# Minibinder mutations against an Alicyclobacillus histidine phosphatase family protein

Target sequence: MKIHLLRHGQTDWNLGGRVQGQKDVPLNQTGKQQIIRFSTRVEYPYSLVVTSPLRRAVQSAELCSVWLGLPLVKESLFAERAFGIFEGLRKDEVYKQFQIADIEMLDKFPSVERMSSFRERLEAGLRRLTKQYSEERILLVTHGSVIRLLTMMTRTASTKSTQITRIDDFPPIVANGSVVEIDIS

Starting binder sequence: MSEDDERYRRIFEELRKELKRLAEEHPELKPDIAIILEALEDPVVFRRAPRNLREFLEVLLRIYEE

Computed backbone of the complex, before any changes:
């Protein structure tokens, strides 16, 4: 089963280099335009739009689904990784203060969603899509960390969600408004 | 030029006029409408777009008002 993953359009926190997590930041003007450009260029015959419930994803999905004339369903299991107390902080300052190279390395902090828990809910989300929508050509509107982990889970077959993976082993981060294909066969 | 191509051209010209009118009524949408107009110059995009365009603009306005 092939699924296309759309990263929501830009927000002001993307522009400002801030950790977003589950803070409900809306699209900015550039973000809306990115989704318009994506929607007008779609050639793939999607049949269903599935979205994270976070506002930036919902706004992106509403624009896409109406342009394409498709049904839209929310799935909370595809919300962005929660970063707790770090949400709203500048990434460059967090990286310097904690001497980390990647935001996903904040796993040890109490309010940050553990990588193992994050992986488990994404696996459950994929199982739900496979079970409920096996005949659909899905556009899943979601977030940066979600796309990174889903891509790793389907390309490298890594089962070690709590282990630190080298940064160069992670898939490239897609731009806002860009699409990645995964295969969950 | 086929008869279908001429029909699409006439429909596109009417749509273009409507979009420009809406841009004057809603100046905040001018940049967005410009992107849509540019995309609609591709006949493939145009053939797929017209059924949803009014509804799309209504959603876009609602999102701007949020």
């Amino acid at each position: 089963m092939k699924i296309h993953l759309l990263r929501h359009g830009q927000t002001d926190w993307n522009l400002g280099g801030r950790v977003q997590g589950q803070k409900d930041v809306p699209l900015n003007q550039t973000g809306k335009q990115q989704i318009i450009r994506f929607s007008t260029r779609v050639e793939y015959p999607y049949s269903l739009v599935v979205t994270s419930p976070l506002r930036r994803a919902v706004q992106s999905a509403e624009l896409c689904s109406v342009w394409l004339g498709l049904p839209l369903v929310k799935e909370s299991l595809f919300a962005e990784r929660a970063f707790g107390i770090f949400e709203g902080l500048r990434k460059d300052e967090v990286y310097k203060q904690f001497q980390i190279a990647d935001i996903e390395m904040l796993d040890k902090f109490p309010s940050v969603e553990r990588m193992s828990s994050f992986r488990e809910r994404l696996e459950a989300g994929l199982r739900r899509l496979t079970k409920q929508y096996s005949e659909e050509r899905i556009l899943l509107v979601t977030h940066g960390s979600v796309i990174r982990l889903l891509t790793m889970m389907t390309r490298t077959a890594s089962t070690k969600s709590t282990q630190i993976t080298r940064i160069d082993d992670f898939p490239p981060i897609v731009a806002n408004g860009s699409v990645v294909e995964i295969d969950i066969s | 030029m086929s008869e279908d191509d001429e029909r699409y051209r006439r429909i596109f010209e009417e749509l273009r006029k409507e979009l420009k009118r809406l841009a004057e009524e809603h100046p905040e949408l001018k940049p967005d409408i410009a992107i849509i107009l540019e995309a609609l110059e591709d006949p493939v995009v145009f053939r797929r777009a017209p059924r949803n365009l009014r509804e799309f603009l209504e959603v876009l306005l609602r999102i701007y008002e949020e």

The target was a histidine phosphatase family protein from Alicyclobacillus, possibly a single domain of it, and the binder had 66 residues. The site was mostly helical. On the target, Gln29, Lys32, Gln33, Ile36, Arg37 and Thr40 formed one stretch, and Arg55, Gln59, Glu62, Leu63, Val66 and Trp67 another, with the loop residues Val42 and Glu43 nearby. The starting binder faced this surface mainly with its second and fourth helices.

All structures and binding effects described here were computed, not measured. Each trial introduced mutations into the best design so far, called the reference, and was judged against it. Mutation codes always refer to the binder.

## Trial 1: E55Q, F56K, L60F

With E55Q, F56K and L60F, the binder was predicted to bind much worse, and the starting design remained the reference. The variant could not be placed on the target with confidence. All three positions lay on the fourth helix. Glu55 had rested against target Val66, Phe56 against target Ile36, Leu63, Val66 and Trp67, and Leu60 against target Ile36 and Leu63. A charged lysine in that nonpolar patch was a plausible cause, since burying a charge costs its hydration, but the trial did not separate the mutations.

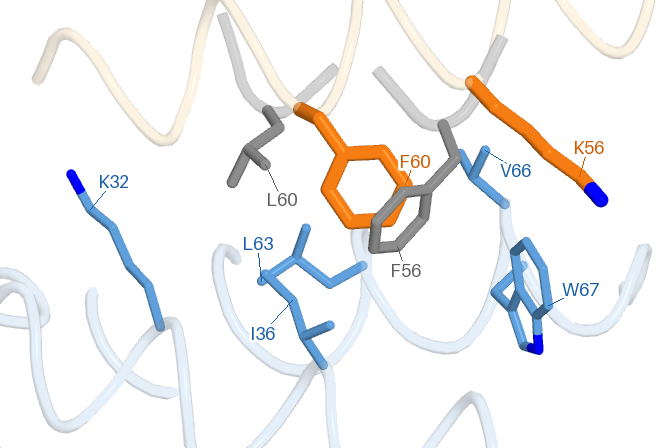
F56K and L60F beside target Lys32, Ile36, Leu63, Val66 and Trp67, with old side chains in gray, new ones in orange and target residues in blue. Each close-up shows one of several predicted models, with close polar atoms joined by dashes; only those that persist from model to model count as bonds in the text.

## Trial 2: D32G

D32G raised the predicted affinity and became the reference. On the second helix, Asp32 had hydrogen-bonded to target Gln29 and leaned on target Ile36, whereas glycine only grazed that isoleucine. Binder Pro31 now met target Gln33, binder Ile36 met target Ile36, and binder Ile63 gained a backbone hydrogen bond to target Lys32. Binder Leu53 lost its packing with target Trp67, and binder Tyr64 its hydrogen bond to target Gln29. Removing a carboxylate from beside a hydrophobic residue may have let the helix settle more favorably, outweighing the lost bonds.

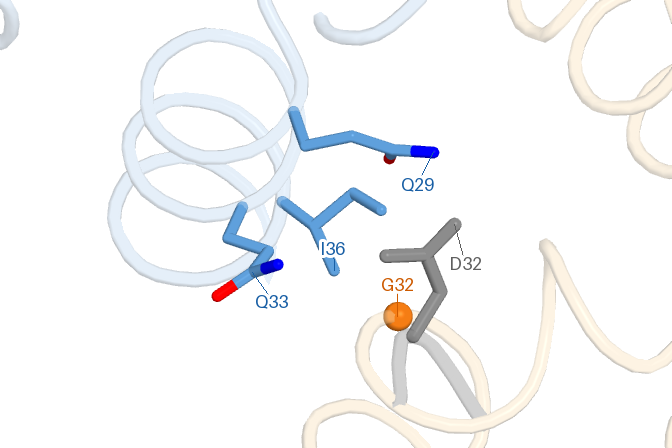
D32G with target Gln29, Gln33 and Ile36.

## Trial 3: V45T, E55I, E65D

The modelled interface deteriorated sharply with V45T, E55I and E65D, and none was kept. No reliable binding arrangement emerged. Val45, on the third helix, had only brushed target Thr40 and Trp67. Binder Glu55 had lain against target Val66, and binder Glu65 had no consistent partner. Threonine, isoleucine and aspartate all favor helices less than the residues they replaced, so the fold may have suffered. The former contacts alone did not explain so large a loss.

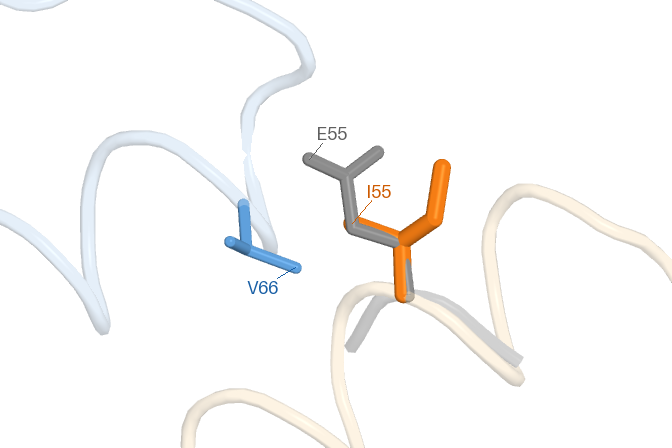
E55I next to target Val66.

## Trial 4: I35V, E55Q, L60F, Y64F

The variant carrying I35V, E55Q, L60F and Y64F was expected to be a weaker binder and was set aside. On the second helix, Val35 kept the contacts of Ile35 with target Ile36 and Arg37 but no longer reached target Gln33. Binder Gln55 still touched target Val66, while binder Phe60 kept target Ile36 and lost target Leu63. Binder Tyr64 had packed against target Gln29 and Lys32. Its phenylalanine replacement made a backbone hydrogen bond to the former and lay against target Lys32, Ile36 and Leu63. Binder Pro31 and Ala49 parted from target Gln33 and Trp67, respectively.

No single mutation could be blamed. However, E55Q and L60F were compatible with a defined complex here, which pointed toward F56K in trial 1, although the backgrounds differed.

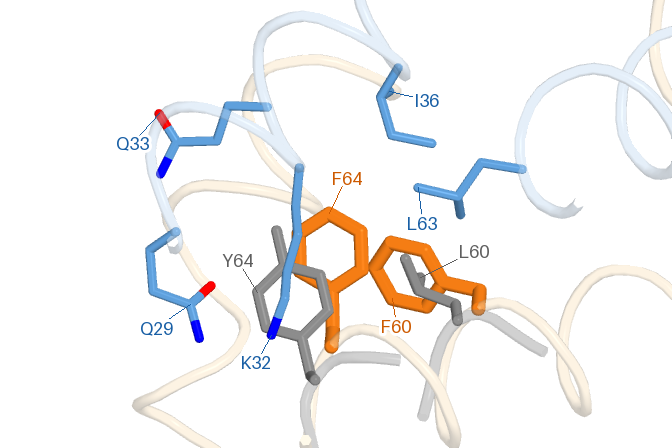
Y64F and L60F among target Gln29, Lys32, Gln33, Ile36 and Leu63.

## Trial 5: L40Y, P50N, I63V, E65P

Predicted affinity was far lower with L40Y, P50N, I63V and E65P, so the reference stood. The variant had no dependable position on the target. Binder Leu40 had skimmed target Trp67, while binder Pro50, in a loop, and Glu65 had no regular contacts. Binder Ile63 had packed against target Lys32, Gln59 and Leu63, with a backbone hydrogen bond to the lysine. Shortening it may have thinned that packing, and a proline nearby could have distorted the end of the fourth helix.

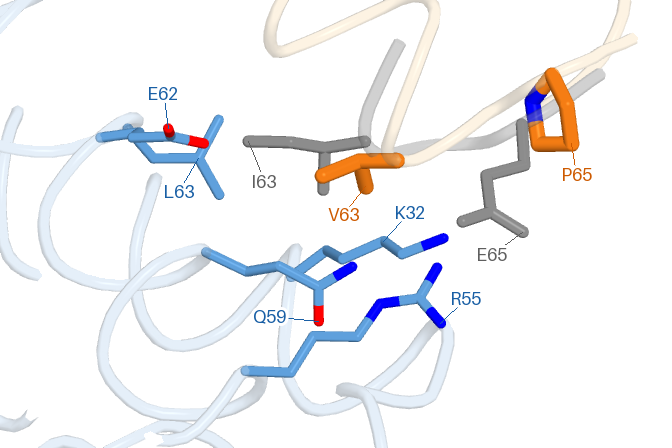
I63V and E65P near target Lys32, Arg55, Gln59, Glu62 and Leu63.

## Trial 6: V59L

On its own, V59L was predicted to destabilize the complex, and valine was retained. On the fourth helix, Val59 had packed against target Glu62. Leucine kept that contact and also reached target Leu63 and Val66. The extra contacts did not account for the result, though the longer side chain may have crowded a spot where the helices already fitted closely.

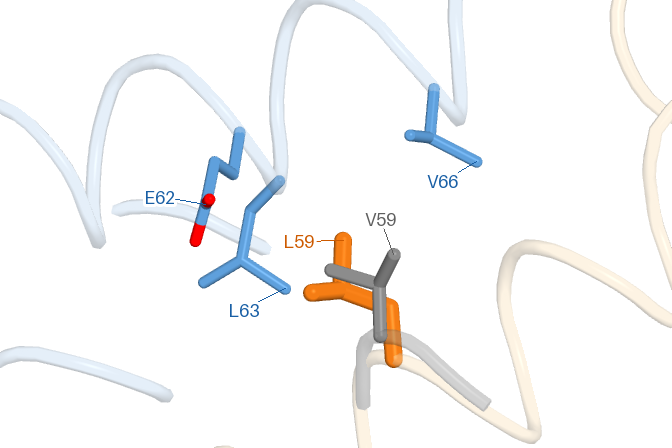
V59L facing target Glu62, Leu63 and Val66.

## Trial 7: E28L, I36V, F56L, E65A

Together, E28L, I36V, F56L and E65A were predicted to bind much worse and were discarded. Binder position 28 still just brushed target Gln29, and position 65 stayed out of contact. The losses came in the hydrophobic center. Binder Val36 kept target Trp67 but lost target Ile36. Binder Leu56 kept target Val66 but lost target Leu63 and Trp67, both of which the phenylalanine had covered. New packing of binder Leu40 on target Trp67 and binder Tyr64 on target Ile36 did not compensate. The two smaller side chains probably left the patch underfilled, although neither was tested alone.

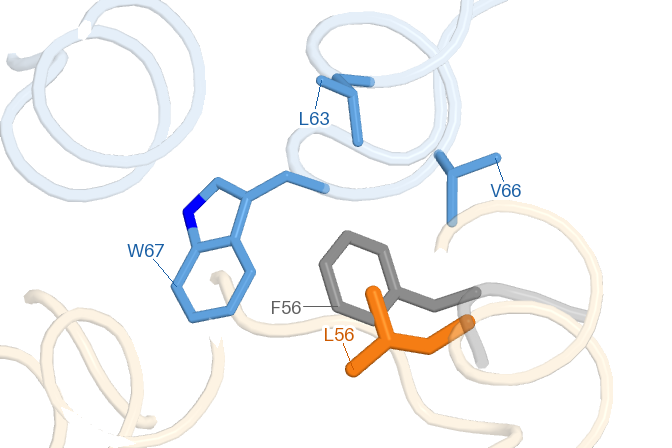
F56L with target Leu63, Val66 and Trp67.

## Trial 8: E28K, R47A

The modelled interface improved with E28K and R47A, and both entered the reference. Lys28, on the second helix, made only the same glancing contact with target Gln29 as the glutamate had. Position 47, on the third helix, had no lasting target contact as either arginine or alanine. The contacts offered no explanation, leaving charge distribution or helix stability as possibilities.

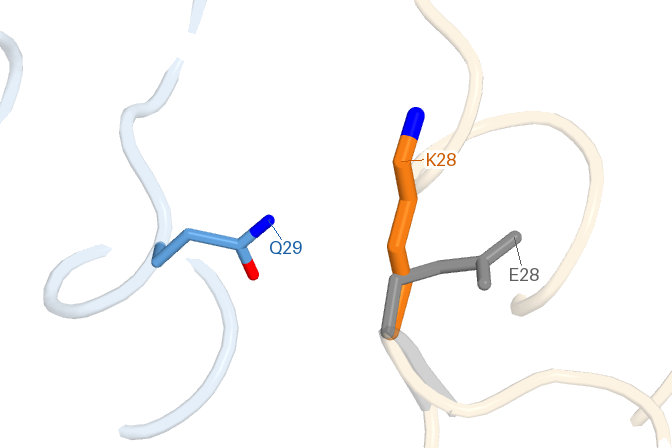
E28K beside target Gln29.

## Trial 9: R62Y

R62Y lowered the predicted affinity and was not carried forward. Arg62, on the binder's fourth helix, had formed a salt bridge with target Glu62, while tyrosine found no stable partner. Because this was the only mutation, the result suggested that the charge pair contributed and that a neutral aromatic side chain could not replace it.

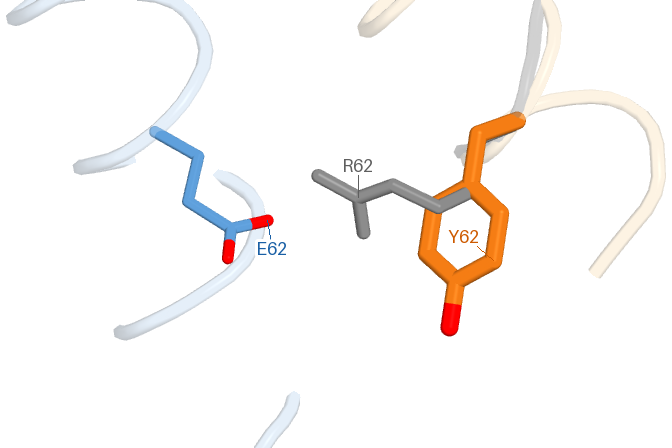
R62Y opposite target Glu62.

## Trial 10: K20E, P31G, L37I, E41K

The combination of K20E, P31G, L37I and E41K was predicted to stabilize the complex and became the reference. Binder positions 20, 37 and 41 had no persistent target contact before or after. On the second helix, Pro31 had packed against target Gln33, which glycine only grazed. Binder Leu53 regained target Trp67, while binder Val59 lost target Glu62. Adjacent glycines at 31 and 32 may have allowed a small adjustment of the helix, but the gain belonged to the set as a whole.

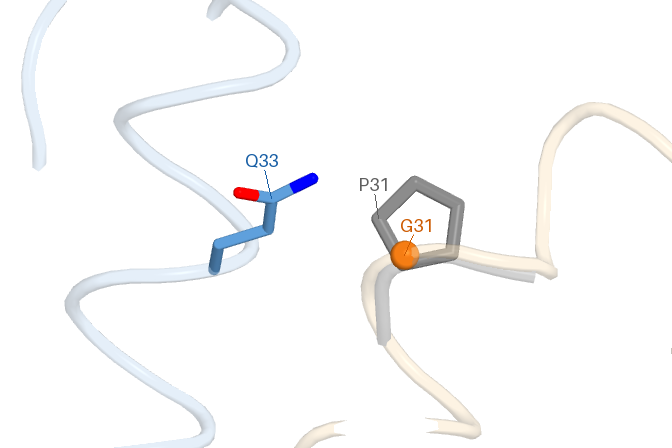
P31G near target Gln33.

## Trial 11: K28L, A49I, R62Y, Y64H

With K28L, A49I, R62Y and Y64H, the design was expected to be a much weaker binder, and the reference was unchanged. Its placement on the target was uncertain. Binder Lys28 had lightly touched target Gln29, binder Ala49 had sat against target Trp67, and binder Tyr64 had covered target Gln29 and Lys32. R62Y again removed the partner of target Glu62. That mutation had been less damaging alone, so the others probably added to the loss, perhaps through extra bulk beside the tryptophan.

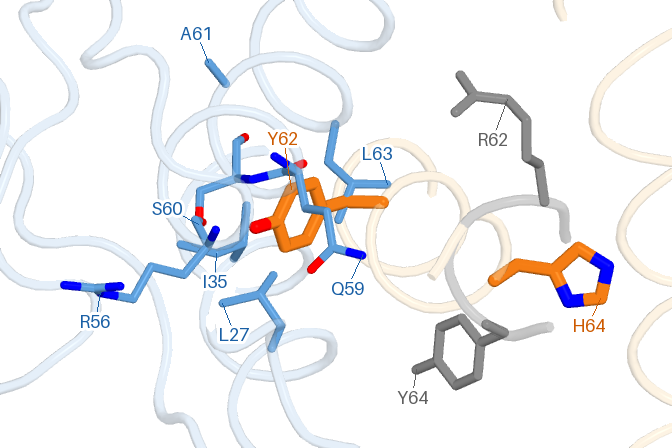
Y64H and R62Y, with the variant laid onto the earlier design's pose, shown with target Leu27, Ile35, Arg56, Gln59, Ser60, Ala61 and Leu63.

## Trial 12: I35A, V45P, P50K, Y64L

I35A, V45P, P50K and Y64L were predicted to destabilize the complex severely, and all were dropped. No trustworthy complex was obtained. Binder Ile35 had packed against target Gln33, Ile36 and Arg37, binder Pro50 against target Trp67, and binder Tyr64 against target Gln29 and Lys32. Binder Val45 had made marginal contact with target Thr40. The set altered packing across the site and put a proline into the third helix, leaving several possible causes.

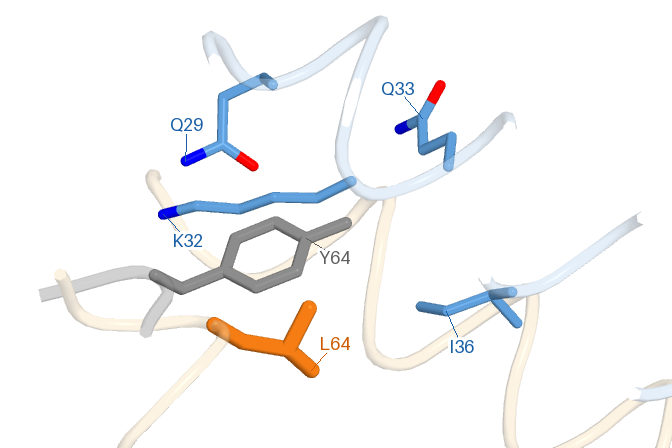
Y64L with target Gln29, Lys32, Gln33 and Ile36.

## Trial 13: I35A

I35A alone was predicted to bind far worse, so isoleucine stayed. This variant also lacked a well-defined position on the target. A methyl group presumably could not span target Gln33, Ile36 and Arg37 as binder Ile35 had. The mutation was therefore enough to account for a loss like that in trial 12, without clearing its companions. It also fitted the milder setback in trial 4, which included valine here.

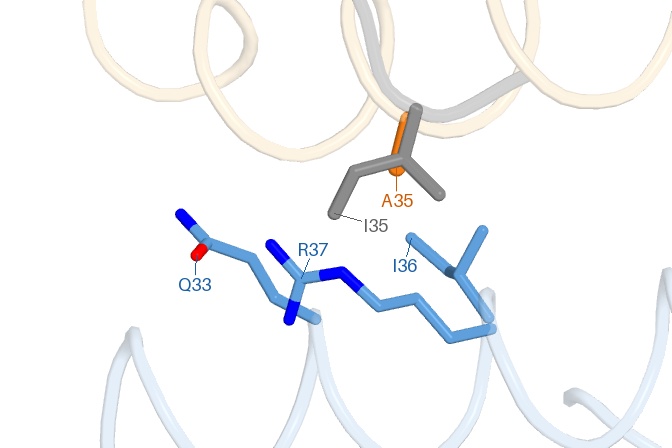
I35A against target Gln33, Ile36 and Arg37.

## Trial 14: R21E, L29T, R54K

Predicted affinity was higher with R21E, L29T and R54K, giving a new reference. These positions, on the first, second and fourth helices, had no sustained target contact in either form. Elsewhere, binder Val59 returned to target Glu62, binder Leu53 left target Trp67, and binder Glu66 lost a salt bridge with target Arg55. These shifts did not explain the gain, which was probably indirect.

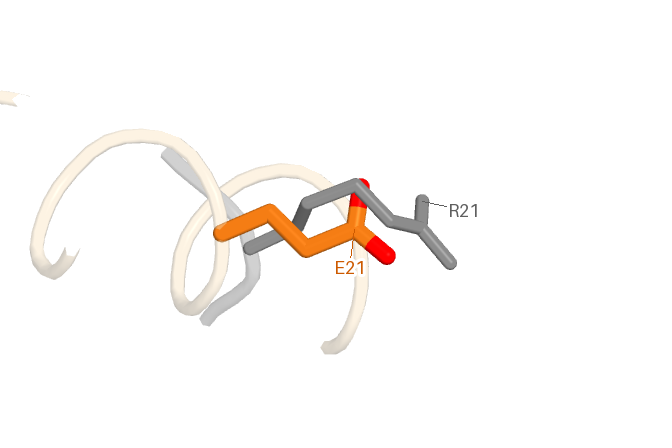
R21E, with no target residue close enough to be drawn.

## Trial 15: D5P, Y8H, L53M, E55S

The variant with D5P, Y8H, L53M and E55S was expected to be a stronger binder and took over as the reference. Positions 5 and 8, on the first helix, remained out of contact. On the fourth helix, Leu53 had only skimmed target Trp67, whereas Met53 packed against it. Binder Ser55 retained just a trace of the contact that glutamate had made with target Val66. Flexible methionine often fits well against aromatic rings, and serine removed a charge beside a nonpolar residue. Either might have helped, but neither was isolated.

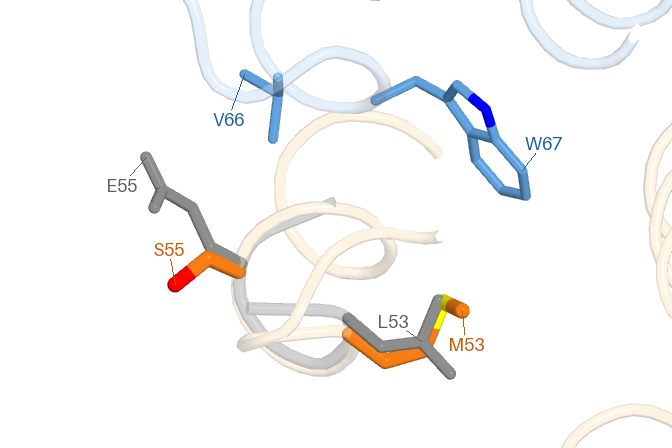
E55S and L53M beside target Val66 and Trp67.

## Trial 16: H8Y, E20K, T29L, G32D

Restoring starting residues through H8Y, E20K, T29L and G32D made the modelled interface deteriorate greatly, and the reference was kept. Binder positions 8, 20 and 29 stayed clear of the target. Gly32 had lightly touched target Gln33 and Ile36. The aspartate hydrogen-bonded to target Gln29 and Gln33 and pressed against target Ile36, while binder Ile36 lost its contact with that same isoleucine. This mirrored trial 2 and suggested that Asp32 gained polar bonds at the expense of more useful hydrophobic packing, though the other reversions may have contributed.

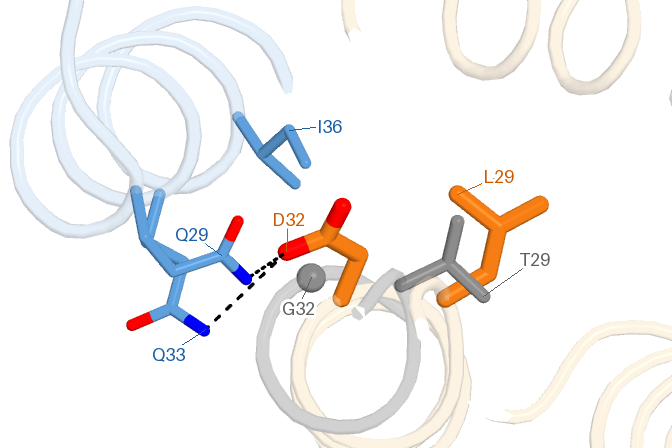
G32D and T29L with target Gln29, Gln33 and Ile36.

## Trial 17: E14P, K30A, E58K

E14P, K30A and E58K left the predicted affinity essentially unchanged and were not adopted. None of these positions, on the first, second and fourth helices, engaged the target consistently before or after mutation. That fitted the neutral result, although proline within a helix remained a general risk to folding.

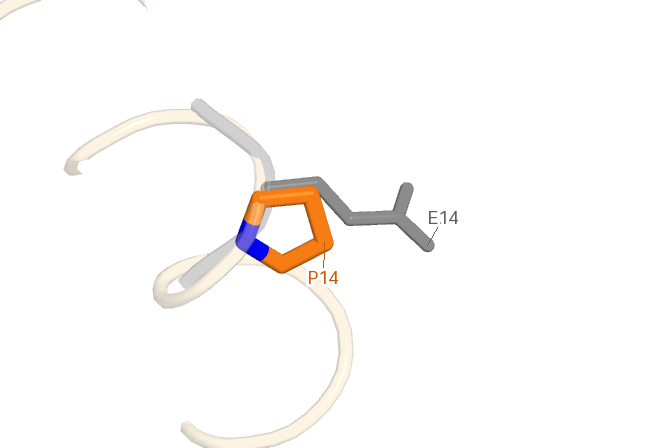
E14P, which had no target residue near enough to draw.

## The final design

The best design came from trial 15 and was predicted to bind far better than the start, with a confidently modelled interface. It carried D5P, Y8H, K20E, R21E, E28K, L29T, P31G, D32G, L37I, E41K, R47A, L53M, R54K and E55S.

Final binder sequence: MSEDPERHRRIFEELRKELEELAEEHPKTKGGIAIIIEALKDPVVFARAPRNMKSFLEVLLRIYEE

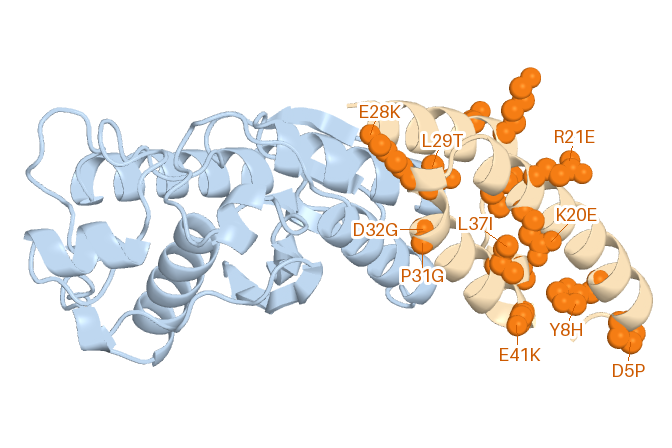
The whole final complex, with the target in pale blue, the binder in pale orange and side chains that differ from the start as orange spheres.

## What the predictions favor at this site

The predictions favored close nonpolar coverage of target Ile36, Leu63, Val66 and Trp67. Binder Ile35, Ile36 and Leu60 covered the target isoleucine, and binder Leu60 and Ile63 met the leucine. Binder Phe56 bridged the valine and tryptophan, with binder Ile36, Leu40, Ala49, Pro50 and Met53 also around the tryptophan. The clearest requirement was a substantial hydrophobic side chain at binder position 35. Evidence from combined mutations also supported an aromatic residue at 56 and isoleucine at 36.

At the margins, the predictions favored glycine at binder position 32, compact valine at 59, and arginine at 62 to pair with target Glu62. Binder Ile63 and Tyr64 lay against target Lys32, and binder Glu66 formed a salt bridge with target Arg55 and a hydrogen bond to target Gln59, though these roles were not tested singly.

The changes to avoid, by these predictions, were alanine at binder position 35, aspartate at 32, leucine at 59 and tyrosine at 62, and probably a charged or smaller residue at 56. Extra contacts or hydrogen bonds were no guarantee of higher predicted affinity, and the favored designs preserved the hydrophobic center while changing its surroundings.